Substitutions in a minibinder modelled against a Bacillaceae polyketide cyclase family protein

The starting design was an 82-residue, three-helix minibinder, modelled with its first helix lying between strands and a helix of the target, a Bacillaceae protein of the polyketide cyclase / dehydrase and lipid transport family.

Target sequence: MSFLEKSITIKKPVYEVFEAATDFKNSPEIMDAVIKVELLSEGPVREGYQFKETREIRGRKASSVIEVTKFLKNQRYSVQSVQNGLDLRYHYTFSEVSDGTKVEFRGELYTEGLRNKLARPLIERIIRKEDQDHLVHLKNYIETNR

Starting binder sequence: NNNSYSGIGNGFYILLLILKMIDDEDDEELEEGEEDEIELSEEDREEIKDKLEDPDDDDPEEYFKFIMEVMKRALKARRAAQ

The predicted pose of the binder on its target:
């Protein structure tokens, strides 16, 4: 069940939007908080591909291993991170529309342990508050820098 | 602009930092397996629900600490009833 769903239209062709969205090795150059990306898999981005991302937020660092769990070039991808009894899954779909690319995003959260289950509404609120506009950030990057 | 796109947004990382802070500050740790013993009363569940509906989002750590306190209280009450 999704706790976060967003949609946006980006005024660029699908292949360009999808390539930019899945270029995980360049995240530090795109995203202010990302300070390091370590590729843990060889070869191209594909289902099963893993990378470790380190972010600095208000002077504190956190890292997570992100796994690509679905990858259909120019159509969709999914990512997953599992840590501290939390299993976050983000799913993206890309489709051609008359004036660009429609990007649809949905987030799923699974919780393990009593603390996380009791705190689920709070956890969802924290993530939703920070991530509700992340497709706007992607749009601005793609439409402004290209 | 706060650019947080990399497939996973900043929200997850903020949450991880909050949880680390809570774990580092917990003076009365629940022992392994104790979480499985806990049964919350209807009053406990309503108290948590009411707390989480508070519009003050300035201190998310306090909400997690509150949940941990209710869990520890419920464990103590269950053991006293045995």
């Amino acid at each position: 069940m999704s706790f976060l769903e967003k949609s946006i239209t980006i005024k660029k062709p699908v292949y360009e939007v999808f390539e930019a969205a899945t270029d995980f090795k360049n995240s530090p150059e795109i995203m202010d908080a990302v300070i390091k990306v370590e590729l843990l898999s060889e070869g191209p981005v594909r289902e099963g591909y893993q990378f470790k991302e380190t972010r600095e937020i208000r002077g504190r660092k956190a890292s997570s291993v992100i796994e690509v769990t679905k990858f259909l070039k120019n159509q969709r991808y999914s990512v997953q991170s599992v840590q501290n009894g939390l299993d976050l899954r983000y799913h993206y779909t890309f489709s051609e529309v008359s004036d660009g690319t429609k990007v649809e995003f949905r987030g799923e959260l699974y919780t393990e342990g009593l603390r996380n289950k009791l705190a689920r509404p709070l956890i969802e609120r924290i993530i939703r508050k920070e991530d509700q506009d992340h497709l706007v950030h992607l749009k601005n990057y793609i439409e402004t820098n290209r | 602009n706060n650019n947080s796109y990399s497939g996973i947004g900043n929200g997850f990382y903020i949450l991880l930092l909050i949880l680390k802070m809570i774990d580092d500050e917990d003076d009365e740790e629940l022992e392994e397996g104790e979480e499985d013993e806990i049964e919350l009363s209807e009053e406990d569940r309503e108290e948590i629900k009411d707390k989480l509906e508070d519009p003050d989002d300035d201190d998310p750590e306090e909400y997690f600490k509150f949940i941990m306190e209710v869990m520890k209280r419920a464990l103590k009450a269950r053991r006293a009833a045995q």

In the binder's N-terminal loop, Ile8 rested against target Ile66, Val79, Leu88 and Tyr90. In helix 1, Asn10 and Tyr13 hydrogen-bonded to target Arg55 and Glu53, respectively, while Phe12 and Leu15 met mostly nonpolar side chains. Binder helices 2 and 3 and the neighboring loops covered the target's helical stretch from Leu114 to Ile126.

All structures, and the effect of every substitution, were computational predictions rather than measurements. Each mutant was made from and compared with the best design so far, termed the reference, and substitutions always denote binder positions.

(1) F64L, in helix 3, was computed to be unfavorable. The phenylalanine had spanned target Ala119, Leu122 and Ile123, whereas leucine reached only Leu122, and a salt bridge from binder Asp57 to target Arg125 was also lost. The smaller side chain probably covered this nonpolar patch less completely.

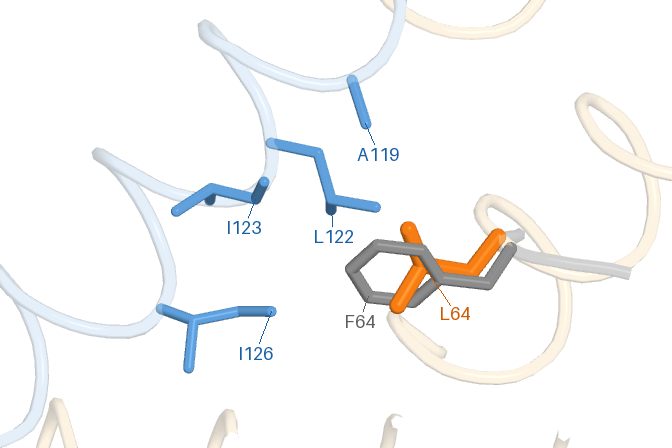
F64L beside target Ala119, Leu122 and Ile123, with the old side chain in gray, the new one in orange and target residues in blue. Only one of the repeated predictions is pictured each time, with dashes for its possible hydrogen bonds; the description keeps to bonds found in a majority of the models.

(2) Predicted binding was weaker with N10L, at the start of helix 1. Leucine kept the backbone hydrogen bond to target Asp131 but lost the hydrogen bond to Arg55 and the contact with Ile57. The binder shifted, and its Ser6 no longer bonded to target Glu53 or Arg55. The asparagine amide may have anchored a polar network that a hydrocarbon side chain could not sustain.

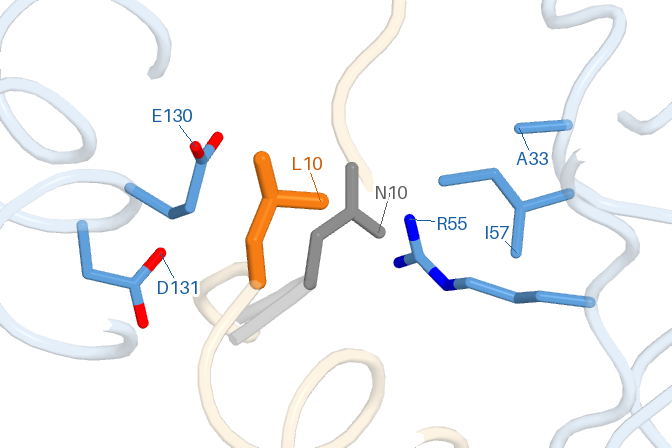
N10L with target Arg55, Ile57 and Asp131.

(3) S4Q, in the N-terminal loop, was predicted to be neutral. Serine had only grazed the target; the longer glutamine settled against target Met31, while binder Tyr5 lost its own contact there, perhaps an even exchange. The salt bridge from binder Asp57 again disappeared, suggesting that its loss alone cost little.

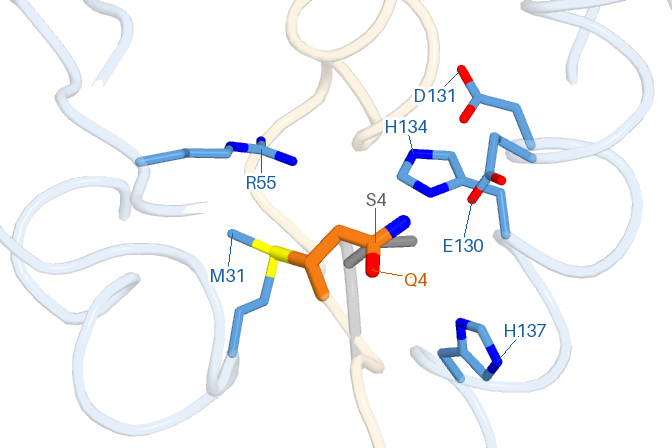
S4Q near target Met31, His134 and His137.

(4) Y5R left predicted binding about the same. Tyrosine had lain against target Ala21, Met31 and Leu138, and arginine instead formed a salt bridge with target Glu53. The new ion pair may have been offset by the loss of that packing and of hydrogen bonds from binder Ser6 to target Glu53 and Arg55 and from binder Gly9 to Arg55.

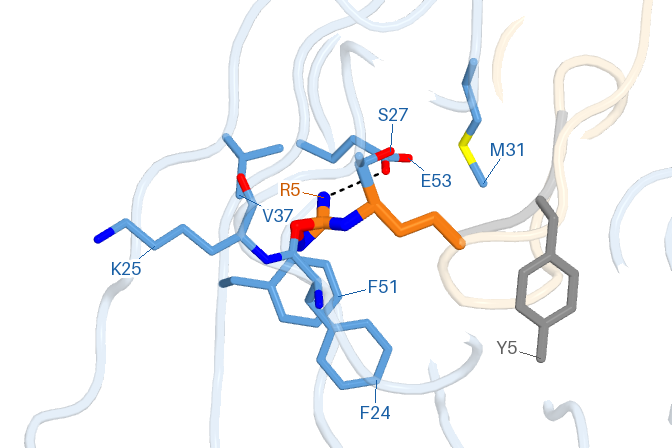
Y5R with target Met31 and Glu53.

(5) L52E, in helix 2, was predicted to be strongly deleterious. Leucine had contacted target Pro121 and Leu122, with a backbone hydrogen bond to Arg125. Glutamate retained only Pro121, helix 3 contacts rearranged, and binder Asp57 lost its salt bridge. A likely cause was the cost of placing a carboxylate, which favors water, against a nonpolar surface.

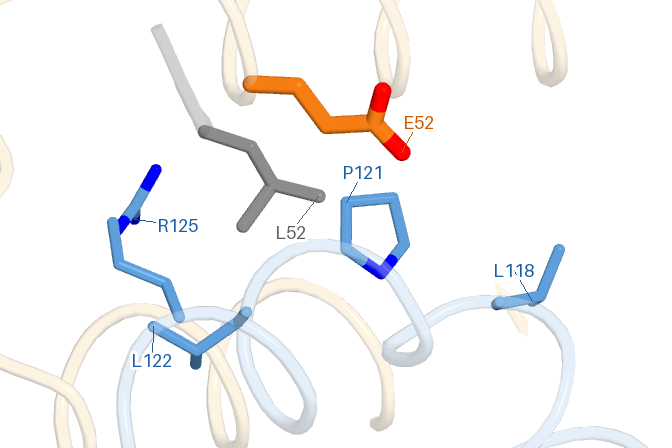
L52E beside target Pro121, Leu122 and Arg125.

(6) Y5F was computed to be neutral. Without its hydroxyl, the ring remained against target Leu138 but left Ala21 and Met31, so those contacts appeared dispensable.

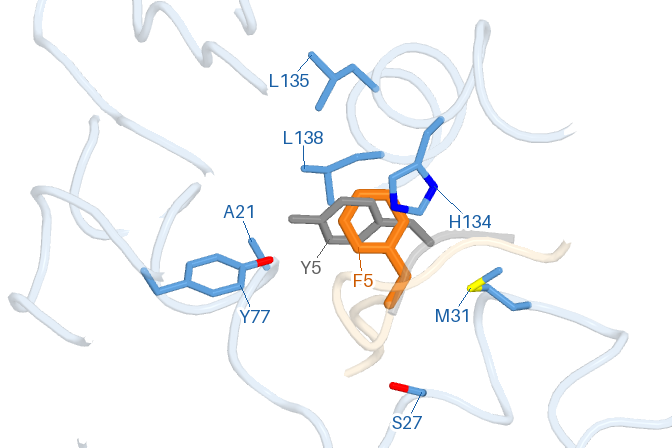
Y5F among target Ala21, Met31 and Leu138.

(7) With L52M, predicted binding was essentially unchanged. Methionine gave up target Pro121 but preserved the Leu122 contact and the backbone bond to Arg125. Binder Pro55 came against that arginine as Asp57 lost its salt bridge to it. Set beside L52E, this suggested that position 52 needed a hydrophobic side chain on target Leu122, though not necessarily leucine.

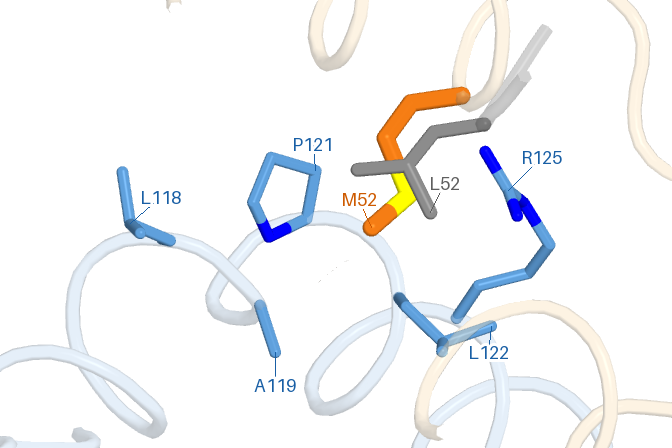
L52M with target Pro121, Leu122 and Arg125.

(8) P55A, in the loop between helices 2 and 3, was computed to be favorable, and this mutant became the reference. Proline had made no persistent contact, whereas alanine touched target Leu122 and formed a backbone hydrogen bond to Arg125, replacing the one from binder Leu52. Binder Asp58 gained a salt bridge to target Lys129, and binder Leu15 and Leu19 reached target Ile126 and Leu86, respectively, although binder Phe64 left Leu122. Removing the constraint of the proline ring may have let the loop fit the target helix more closely.

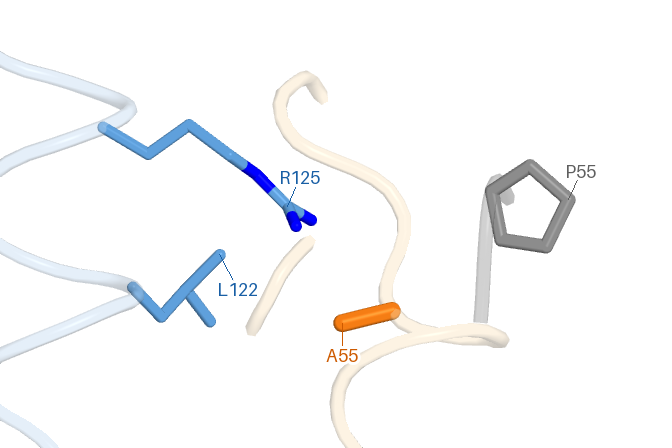
P55A beside target Leu122 and Arg125, with the old binder superimposed on the new pose.

(9) I22K, late in helix 1, weakened predicted binding. Isoleucine had only brushed target Arg115, and lysine pressed against it, bringing like charges together. Binder Leu52 regained its backbone bond to target Arg125, but binder Asn10 and Gly11 lost theirs to target Asp131, and binder Ile8 left target Tyr90. Repulsion was a plausible cause, though the distant losses may have contributed.

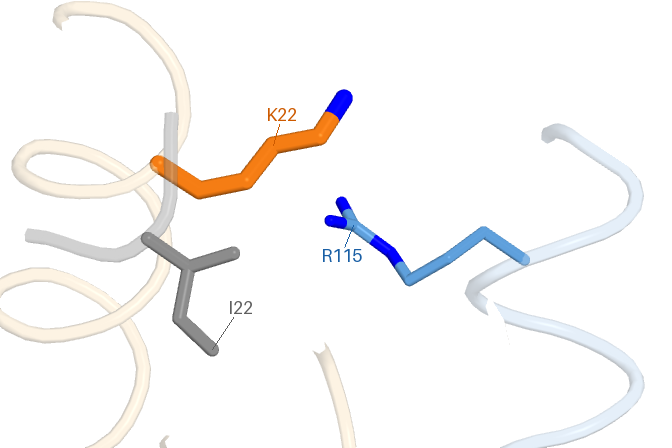
I22K next to target Arg115.

(10) Y5F, now on the P55A background, was predicted to be neutral. Here tyrosine had rested only on target Leu138, while phenylalanine also reached Ala21, Tyr92 and His134. The contacts did not explain why this broader packing brought no advantage.

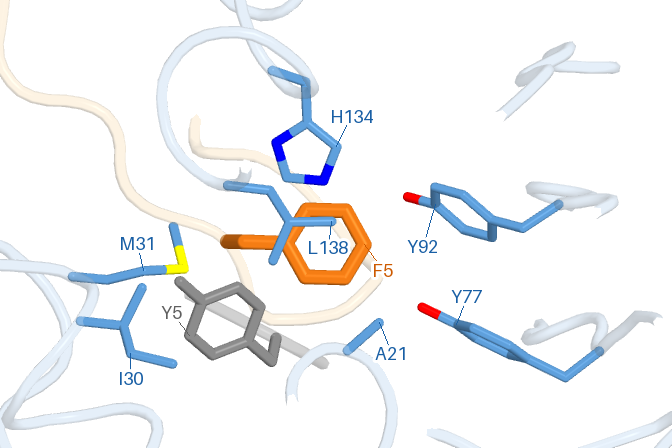
Y5F with target Ala21, Tyr92, His134 and Leu138.

(11) L15V, in helix 1, made no appreciable difference to predicted binding. The shorter valine lost target Leu86 but still met Ile123, Ile126 and Ile127, which apparently sufficed. Elsewhere, binder Tyr63 gained a hydrogen bond to the backbone of target Leu118, while binder Ile8 and Phe64 parted from target Tyr90 and Arg115, respectively.

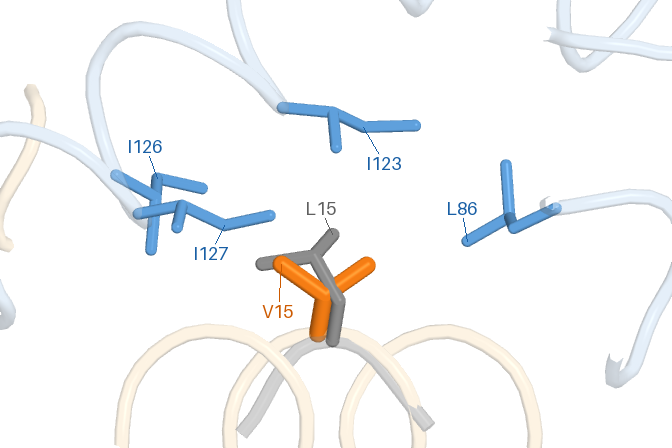
L15V among target Leu86, Ile123, Ile126 and Ile127.

(12) The computed effect of Y13Q, also in helix 1, was neutral. Tyrosine had hydrogen-bonded to target Glu53 and lain across Arg55, Ala62, Ser63 and Ser64. Glutamine bonded to both Glu53 and Arg55 and contacted Ile57 and Ala62. Its added polar contacts may have balanced lost packing, including that of binder Ile8 on target Leu88 and Tyr90 and of binder Phe12 on target Leu86.

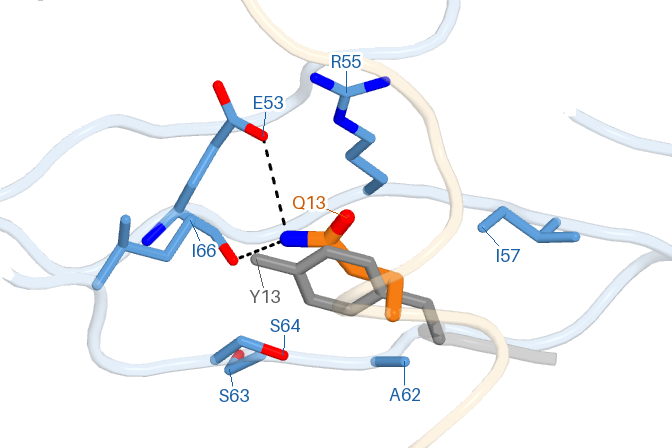
Y13Q with target Glu53, Arg55, Ile57 and Ala62.

(13) Predicted binding remained much the same with N2S. Asparagine had no lasting partner, and serine only skimmed target Glu130 and His137, consistent with a position at the margin of the interface.

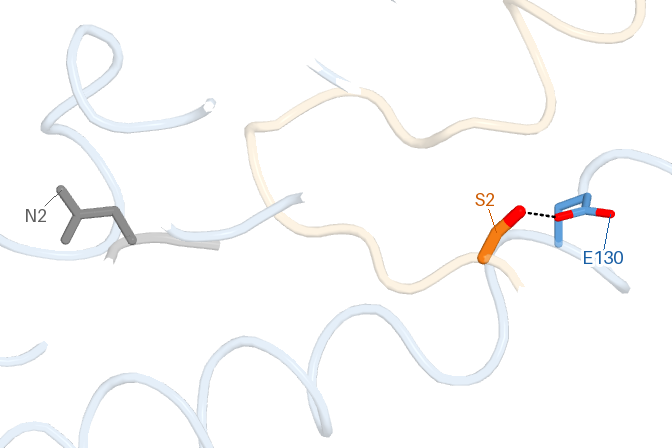
N2S near target Glu130, with the old binder superimposed on the new pose.

(14) Y13N was predicted to be neutral. The short amide kept only the contact with target Arg55, losing the hydrogen bond to Glu53. The binder repositioned: its Ile8 exchanged target Leu88 and Tyr90 for Phe24 and Phe51, and its Gly7 gained a backbone bond to target Tyr77. These changes may have compensated for the missing ring.

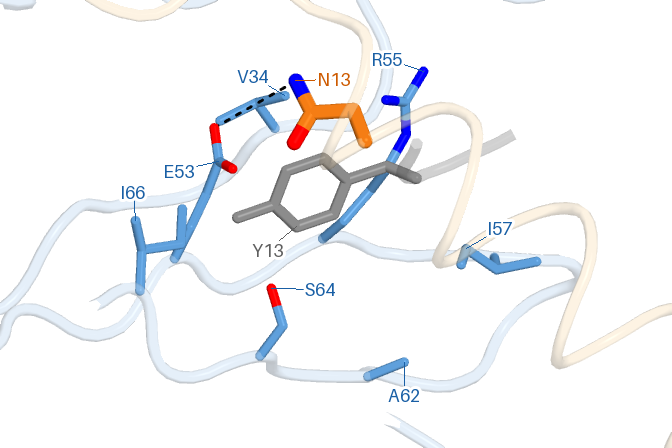
Y13N beside target Glu53, Arg55, Ala62 and Ser64.

(15) Y5Q neither strengthened nor weakened predicted binding appreciably. Glutamine left the tyrosine's partner, target Leu138, to lie against Ser27 and Ile30 and hydrogen-bond to the backbone of target Asp23. This loop position seemed able to find partners for quite different side chains.

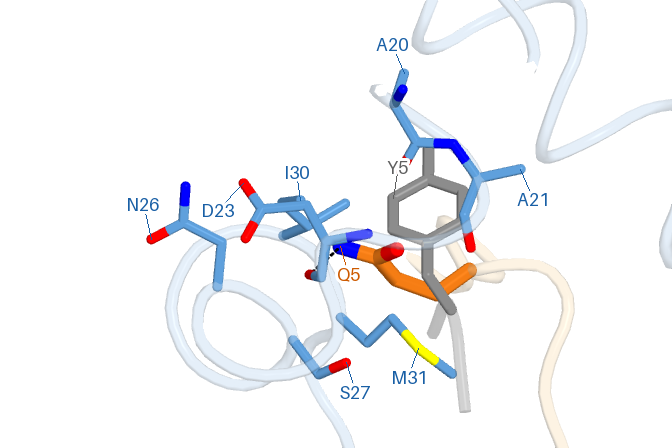
Y5Q with target Asp23, Ser27 and Ile30.

(16) Predicted binding was stronger with I14Y, in helix 1, which joined P55A in the reference. Isoleucine had contacted target Ile57 and Glu130; tyrosine kept Ile57, left Glu130, and both lay against and hydrogen-bonded to target Arg58. A long aromatic side chain with a polar tip plausibly suited this loop arginine. Rearrangement nearby may also have mattered: binder Tyr5, Ser6 and Gly9 gained backbone bonds to target Tyr77, Tyr92 and Asp131, respectively, while binder Asn10 and Gly11 lost theirs to Asp131.

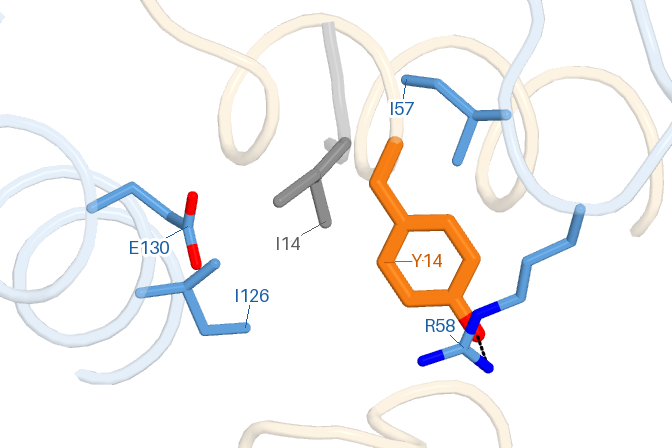
I14Y beside target Ile57, Arg58 and Glu130.

(17) Y5F, made with P55A and I14Y in place, was again computed to be neutral. The ring moved from target Ala21 to Ile30, His134 and Leu138. The hydrogen bond to target Tyr77 persisted, as it came from the backbone and did not need the binder's hydroxyl.

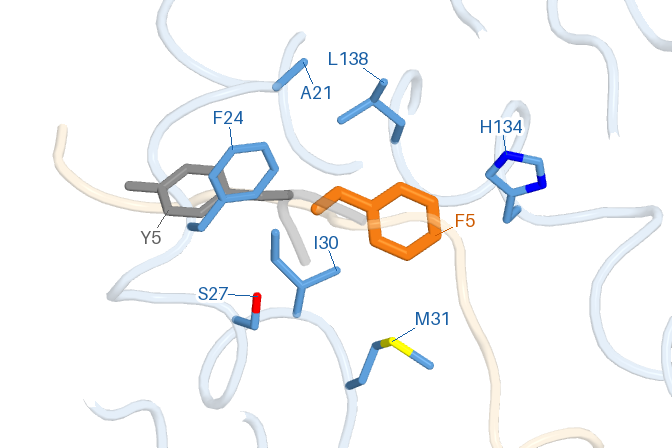
Y5F among target Ala21, Ile30, His134 and Leu138.

(18) D24E, in helix 1, had no evident effect on predicted binding. The charge was conserved, and neither side chain engaged the target consistently. Binder Asp57 lost its packing against target Arg125 without apparent cost.

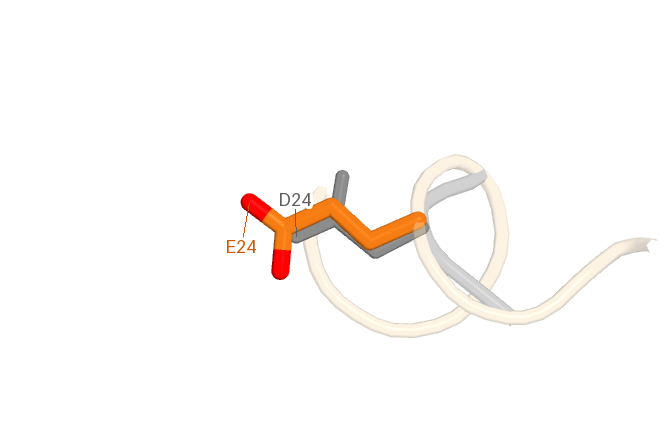
D24E, with no target residue near enough to be shown.

The best design overall carried P55A and I14Y. Its predicted binding was stronger than that of the starting design, and its interface was modelled with confidence.

Final binder sequence: NNNSYSGIGNGFYYLLLILKMIDDEDDEELEEGEEDEIELSEEDREEIKDKLEDADDDDPEEYFKFIMEVMKRALKARRAAQ

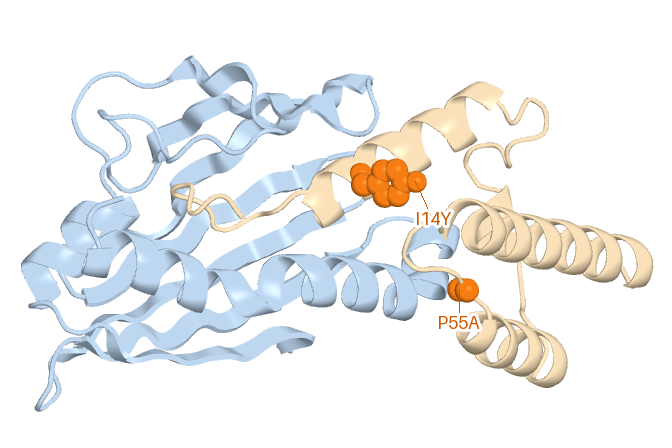
The final complex, with the target in pale blue, the binder in pale orange, and binder Tyr14 and Ala55 side chains as orange spheres.

Taken together, the predictions favored hydrophobic coverage of the target helix around Leu122, with leucine or methionine at binder position 52, phenylalanine over leucine at 64, and alanine over proline at 55. Beside target Arg55, Ile57 and Arg58, they favored side chains able to both pack and hydrogen-bond, namely asparagine at binder position 10 and tyrosine at 14. Binder Ile8, Phe12, Tyr63, Ile67 and Met71 supplied further nonpolar contact but were never varied, so their requirements remained untested. Position 15 accepted a smaller hydrophobic residue, position 13 accepted amides, and positions 2, 4, 5 and 24 were indifferent to the substitutions tried. The predictions disfavored a negative charge facing target Pro121 and Leu122, a positive charge beside target Arg115, and a nonpolar replacement for the amide at binder position 10.